User: The target is PhoU, an accessory protein of the phosphate-specific transport system.

Target sequence: MLRSQFEEDLEKLHNQFYAMGQEVLSQINRTVRAFVTHDRDLAKEVIEDDAEVNEYEVKLEKKSFEMIALQQPVSQDLRTVLTVLKAVSDVERMGDHAVAIAQATIRMKGEERIPAVEEEIQKMGREVKSVVEAALDLYLNGSVDDAYRVASMDEQINHYFETIRDLATEEIKKNPEAIVTGRDYFQVISYLERIGDYAKNICEWVVYFETGKIVEL

Starting minibinder, 71 residues: MNVEFEQLLDQVIIMMQAKGVSGRLFWRVFRFLRRFFHEVDDEEEINDDAREALSTLENRPEEIEAWLRRQ

Co-folded model of the target and the binder:
Amino acid sequence: MLRSQFEEDLEKLHNQFYAMGQEVLSQINRTVRAFVTHDRDLAKEVIEDDAEVNEYEVKLEKKSFEMIALQQPVSQDLRTVLTVLKAVSDVERMGDHAVAIAQATIRMKGEERIPAVEEEIQKMGREVKSVVEAALDLYLNGSVDDAYRVASMDEQINHYFETIRDLATEEIKKNPEAIVTGRDYFQVISYLERIGDYAKNICEWVVYFETGKIVEL
Amino acid sequence: MNVEFEQLLDQVIIMMQAKGVSGRLFWRVFRFLRRFFHEVDDEEEINDDAREALSTLENRPEEIEAWLRRQ
């Protein structure tokens, strides 16, 4: 039973993409844990390990361009390779934002933390991880209907964003000296919300893969 | 997502393939057009870059590398 060279290369491409996604999921989990536990050593590890995400991106892009150049895919086959190229960028951005959160952990040394806010940030981080995991699994096996369902999970992330923003704002009103810590919290929840946006983009690429149409969900 | 840009990018990629642009130059053009995902807010600038690349590929495909170097 023979598979074409294209089918073999595509399988390898998809396996490498999934591996990149698992590395970013690990980075998201570790960066949130480092933040809420104030673990600067773990935060430094997250920053250092981002090189692995960048290596995946380069390898996937190189493989994709080699496939296009050597195998000259057209129509659906080209779209399949383009989907990987587009999705890889979104996953790499998730990694960048995980690094930004780790940098905030290090930057906030000596700042007085607000436990009630950090409890909500931890919950937000768990939801972000869940959405990213669902989007990556969807990419492997997804349908258009599943893409809409997973994209809708972004609504809970947005709810956490608003709740945490409001909670931190109330703490600043009670104690204006908390404004520096609040600013850092606003940045962290912004980074988390953007990771959710990138997961939503992956859902959009599943629709593109299935239908040939570029849409916003 | 900038839907117009992604549609333009697909057209650029199809045109590069049709005009026989090499894989390395193909990658350089692709990376250039997407360079702003981390650094620039102006969606119209990236759309204009994609339109220029597409026009160059359609009219003077041999000039695409020189076009890229001028950017």

Where does the binder sit?

Expert: Its first two helices lie against a mostly helical site, where PhoU offers nonpolar Phe65, Ile68, Leu82 and Leu85, charged Glu61, Lys86 and Arg93, and a patch around Trp205 and Ile214. All structures and binding effects here are computed estimates, untested by experiment.

User: Binder Phe26, in helix 2, rests against target Phe65 and Ile68. How does F26M look for binding?

Expert: Promising: predicted binding improves greatly, making this the current lead. Met26 keeps both contacts and reaches target Ala69, while binder Ile13 gains contact with target Phe65. A flexible chain probably fits this nonpolar patch better than a rigid ring.

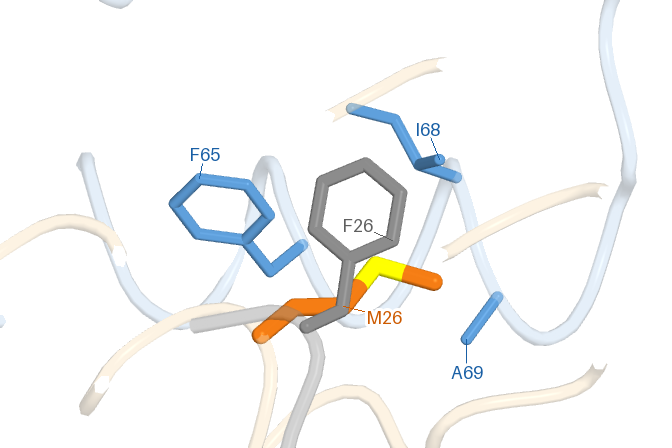
F26M beside target Phe65, Ile68 and Ala69, with the old side chain gray, the new one orange and target residues blue. Throughout, dashed lines are the polar contacts of just the one model drawn; the text follows the consensus of the predictions, so the two can differ.

User: Binder Glu6, in helix 1, forms a salt bridge and backbone hydrogen bond with target Lys86 and touches Trp205 and Ile214. Any binding benefit from E6T?

Expert: None. It's a large predicted liability. Thr6 touches all three residues but loses both bonds, which suggests that the charge pairing matters.

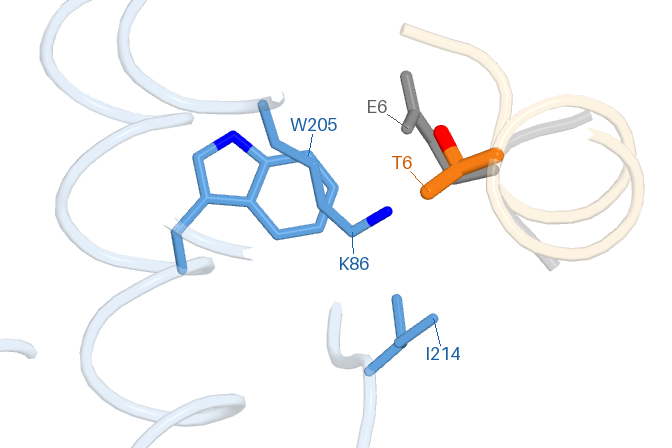
E6T with target Lys86, Trp205 and Ile214.

User: Binder Arg34, in helix 2, hydrogen-bonds to target Ser89 and lies near the like-charged Lys86, the partner of binder Glu6. Label E6W+R34T as gain, loss or neutral.

Expert: A large predicted loss. The variant has no reliable modelled placement, so its contacts are unknown. Removing the Glu6 salt bridge is a plausible cause, but the two swaps can't be separated.

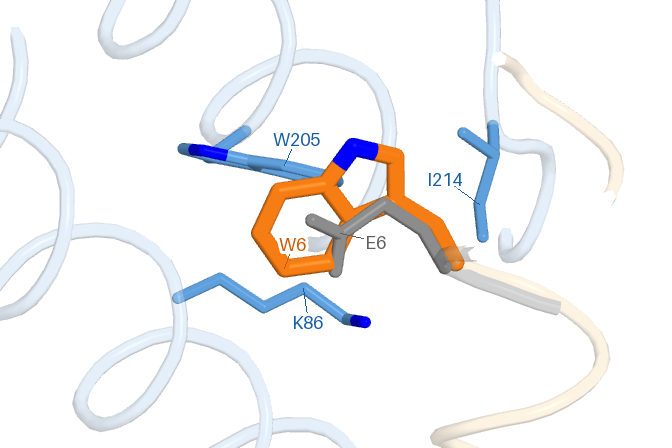
E6W overlaid on the earlier design's pose, with target Lys86, Trp205 and Ile214.

User: Binder Gln17 touches target Ile68 and Gln72 and hydrogen-bonds to Pro73's backbone, while binder Phe30 meets target Glu61, Phe65 and Leu85. Does Q17H+F30H weaken binding?

Expert: No, predicted binding looks unaffected, and the current lead stays. His17 loses the hydrogen bond and His30 keeps only Phe65, so the missing contacts may be dispensable.

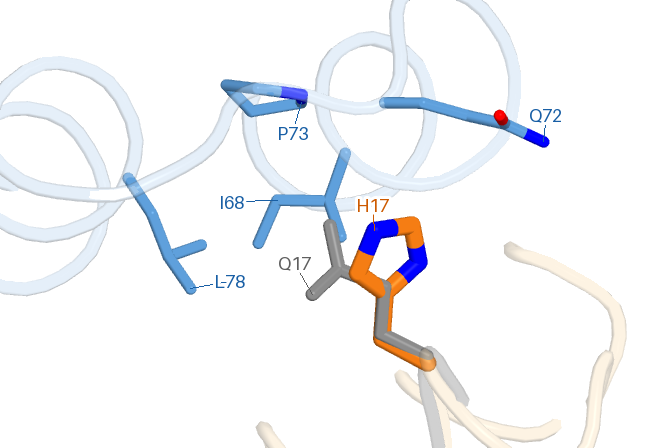
Q17H with target Ile68, Gln72, Pro73 and Leu78.

User: E6F replaces the binder glutamate paired with target Lys86. Would this variant improve on the current lead?

Expert: No, it's a major predicted setback, with no dependable binding position. Like threonine and tryptophan, phenylalanine offers the lysine no negative charge, the likely common problem.

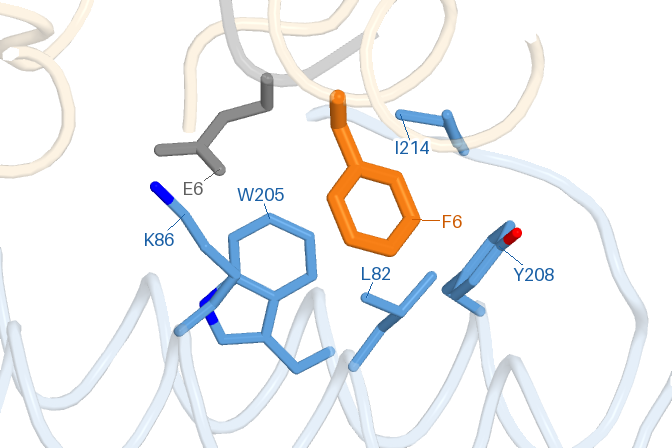
E6F with target Leu82, Lys86, Trp205, Tyr208 and Ile214.

User: Binder Phe37, in helix 2, leans on target Arg93. What's the binding outcome of F37E?

Expert: A predicted improvement, so it joins F26M in the current lead. Glu37 keeps the contact and adds a salt bridge, probably suiting the positive arginine better than a ring does. Binder His38 also gains a hydrogen bond to target Tyr198.

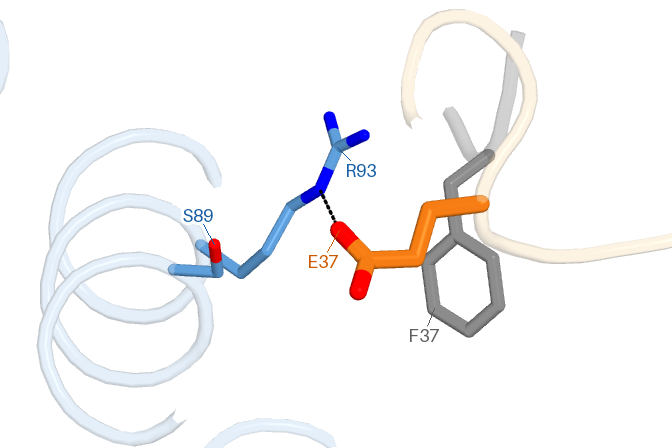
F37E with target Ser89 and Arg93.

User: Binder Gly23, in helix 2, only grazes target Phe65 and Ala69. How does G23A look?

Expert: Unremarkable, with predicted binding unchanged, so it isn't adopted. Ala23 settles against target Phe65 and Glu66, but one methyl group apparently adds too little.

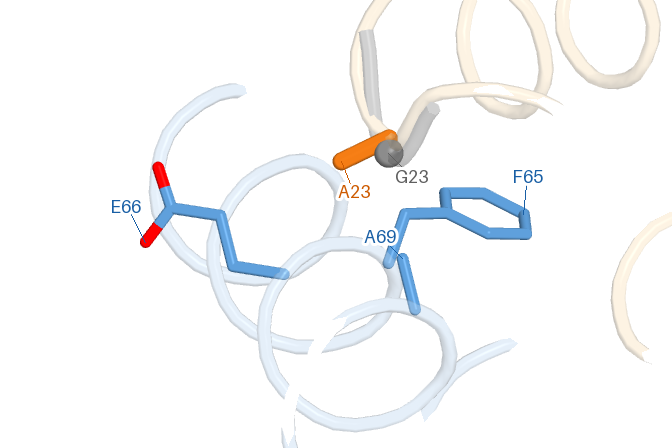
G23A with target Phe65, Glu66 and Ala69.

User: Binder Arg24 sits near target Lys62, another positive charge. Any benefit from R24D?

Expert: No predicted benefit, no harm, and the current lead stands. Asp24 removes the like-charge pairing but finds no lasting partner, and binder His38 loses target Tyr198. The repulsion may be minor, or the changes may cancel.

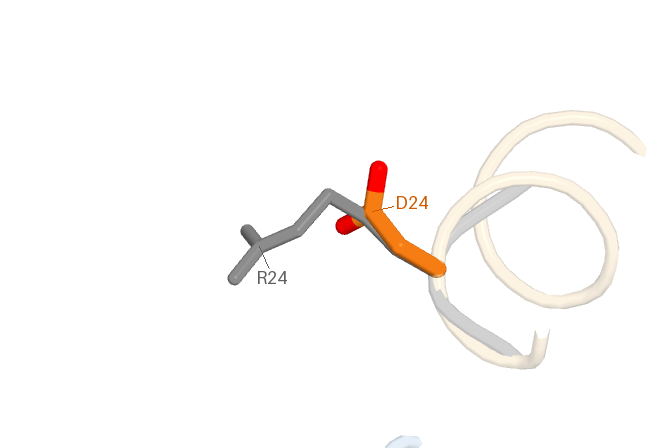
R24D, with no target residue close enough to draw.

User: Binder Gly23 skims target Phe65 and Ala69, while binder Asp49, in helix 3, has no consistent target contact. Is G23A+D49M a gain, a loss or neutral?

Expert: A predicted gain, and both swaps enter the current lead. Ala23 again meets target Phe65 and Glu66, and binder Met1 gains a backbone hydrogen bond with target Glu216, while binder His38 loses target Tyr198. Since G23A alone is neutral, D49M seems to contribute, by itself or with Ala23. Met49 makes no stable target contact, so the contacts don't explain how.

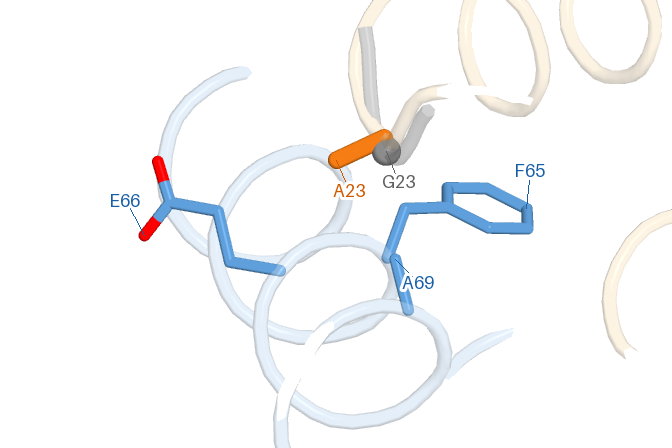
G23A, from G23A+D49M, with target Phe65, Glu66 and Ala69.

User: Binder His38, in helix 2, lies against target Arg93. Does H38E weaken binding?

Expert: No, computed binding looks unaffected, and His38 stays. Glu38 leaves Arg93 and sits near the target's negative Asp96. Unlike Glu37, it forms no salt bridge, which may be why it adds nothing.

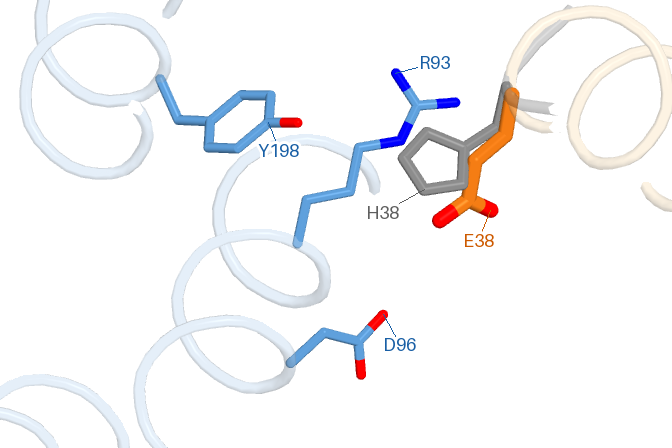
H38E with target Arg93, Asp96 and Tyr198.

User: Binder Val3, in helix 1, contacts target Ile214 and Glu216. Would moving to V3A improve our hit?

Expert: No, it's predicted to be a lateral change, so Val3 stays. Ala3 hardly reaches either residue, and binder Met1 loses its hydrogen bond to target Glu216. These loop contacts seem to contribute little.

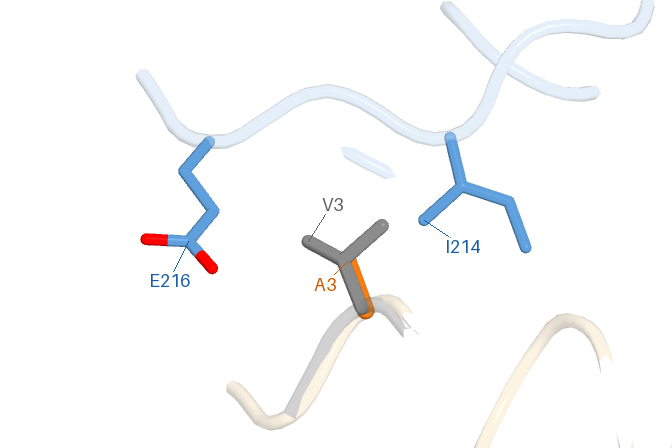
V3A with target Ile214 and Glu216.

User: Binder Trp27 covers target Val58, Glu61, Lys62 and Phe65, hydrogen-bonding to Glu61. A helical turn away, binder Phe30 touches target Glu61, Phe65 and Leu85. What's the outcome of W27Y+F30Y?

Expert: No meaningful predicted shift, so neither is kept. Tyr27 loses Val58 and the hydrogen bond. Tyr30 keeps its neighbors and hydrogen-bonds to Leu85's backbone, while binder Arg34 loses hydrogen bonds to target Ser89 and Arg93. Both rings still meet Phe65, which may be enough.

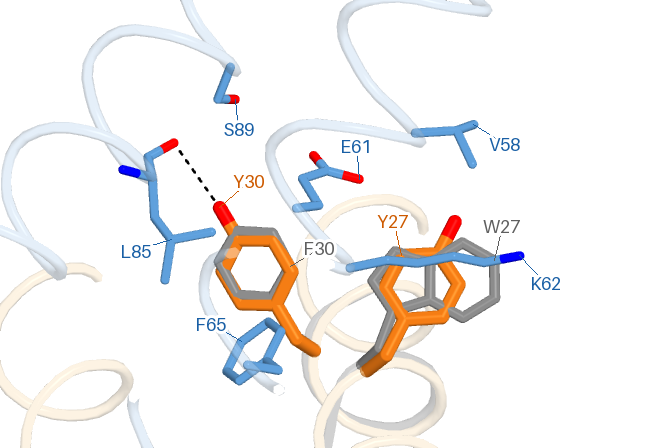
W27Y+F30Y with target Val58, Glu61, Lys62, Phe65, Leu85 and Ser89.

User: Binder Gln17 hydrogen-bonds to target Pro73, and binder Trp27 to target Glu61. How does Q17M+W27Y look?

Expert: Unremarkable: predicted binding holds level and the current lead remains. Both bonds go, but Met17 still touches target Ile68 and Gln72 and makes a backbone hydrogen bond with the latter. Tyr27 preserves most of the ring contacts, perhaps limiting any cost.

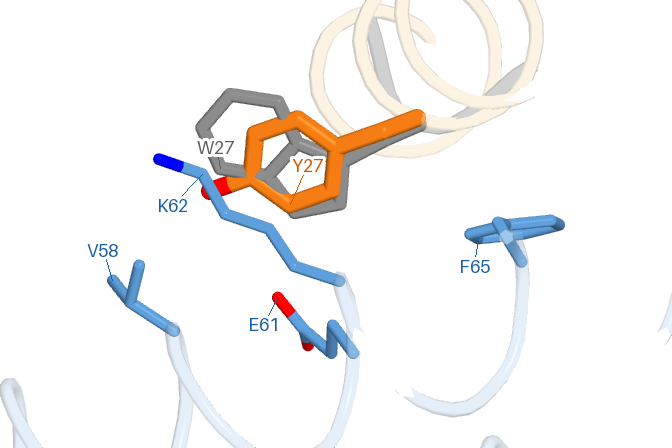
W27Y, from Q17M+W27Y, with target Val58, Glu61, Lys62 and Phe65.

User: Any benefit from Q17A, which shortens the binder's helix 1 side chain reaching target Ile68, Gln72 and Pro73?

Expert: Neither benefit nor harm is predicted, and Gln17 stays. Ala17 merely brushes Ile68. Together with the histidine and methionine variants, this suggests the position carries little load.

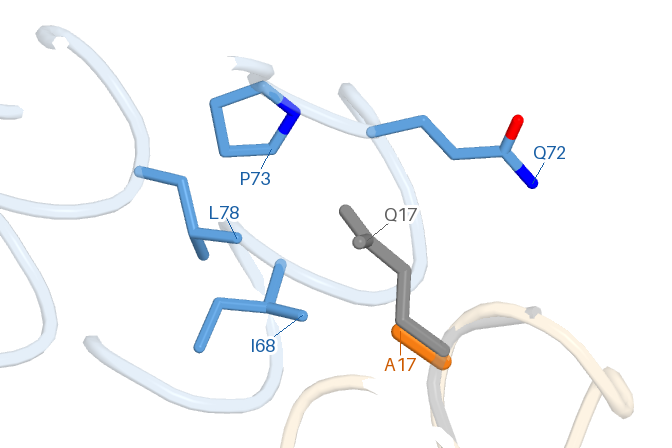
Q17A with target Ile68, Gln72, Pro73 and Leu78.

User: Binder Trp27 spans target Val58, Glu61, Lys62 and Phe65. Label W27Y alone as gain, loss or neutral.

Expert: Neutral in the predictions, so Trp27 stays. Tyr27 again gives up Val58 and the Glu61 hydrogen bond while keeping the rest, so a smaller aromatic ring appears sufficient.

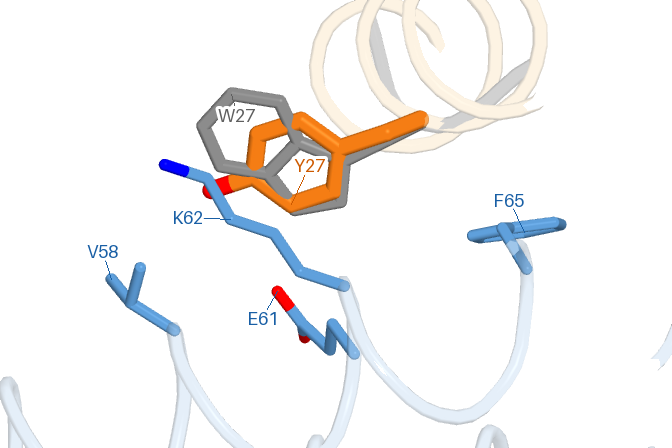
W27Y with target Val58, Glu61, Lys62 and Phe65.

User: Binder Gln7, in helix 1, has only glancing contact with target Ile214. Does Q7D weaken binding?

Expert: No, modelled binding looks unaffected, and the current lead holds. Asp7 is just as peripheral, which probably explains why its charge makes no difference.

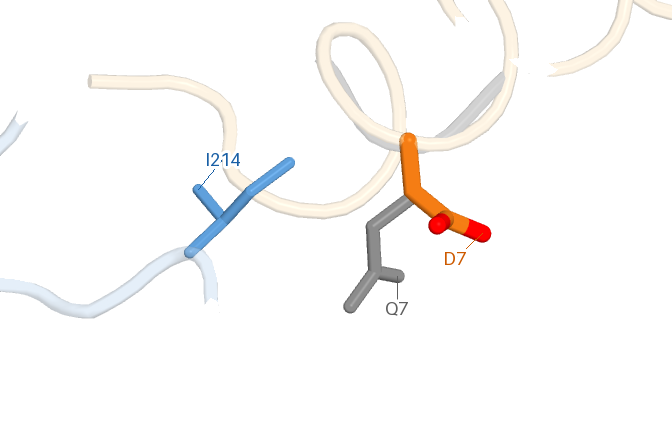
Q7D with target Ile214.

User: Which design ranks highest overall?

Expert: The F26M+F37E+G23A+D49M variant, which has a confidently modelled interface and is predicted to bind far better than the start.

Its sequence: MNVEFEQLLDQVIIMMQAKGVSARLMWRVFRFLRRFEHEVDDEEEINDMAREALSTLENRPEEIEAWLRRQ

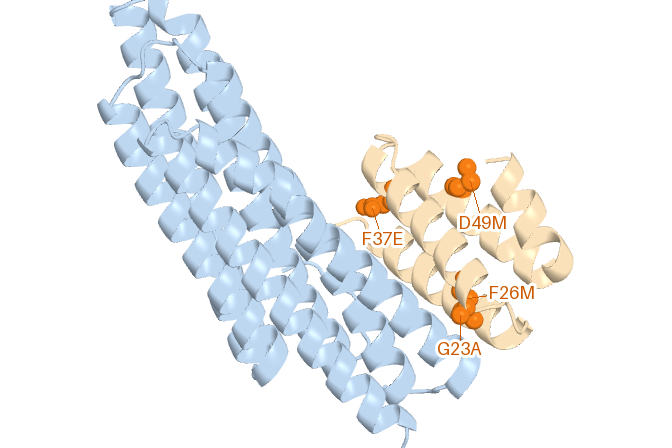
The whole final complex, with the target pale blue, the binder pale orange and side chains that differ from the start as orange spheres.

User: What does this target want from a binder?

Expert: The predictions favor acidic side chains placed to pair with its positive residues: binder Glu6 with target Lys86, which binder Asp10 also engages, and binder Glu37 with target Arg93. They strongly favor flexible, nonpolar methionine over phenylalanine at binder position 26, against target Phe65, Ile68 and Ala69. Binder Ala23 and Met49 are favored together, for unclear reasons.

Rings at binder positions 27 and 30 cover target Phe65, with some freedom in which ring is used, and positions 3, 7, 17, 24 and 38 tolerate the swaps tried. The thing to avoid is trading binder Glu6 for an uncharged residue: every such variant tried, small or aromatic, is predicted to bind far worse.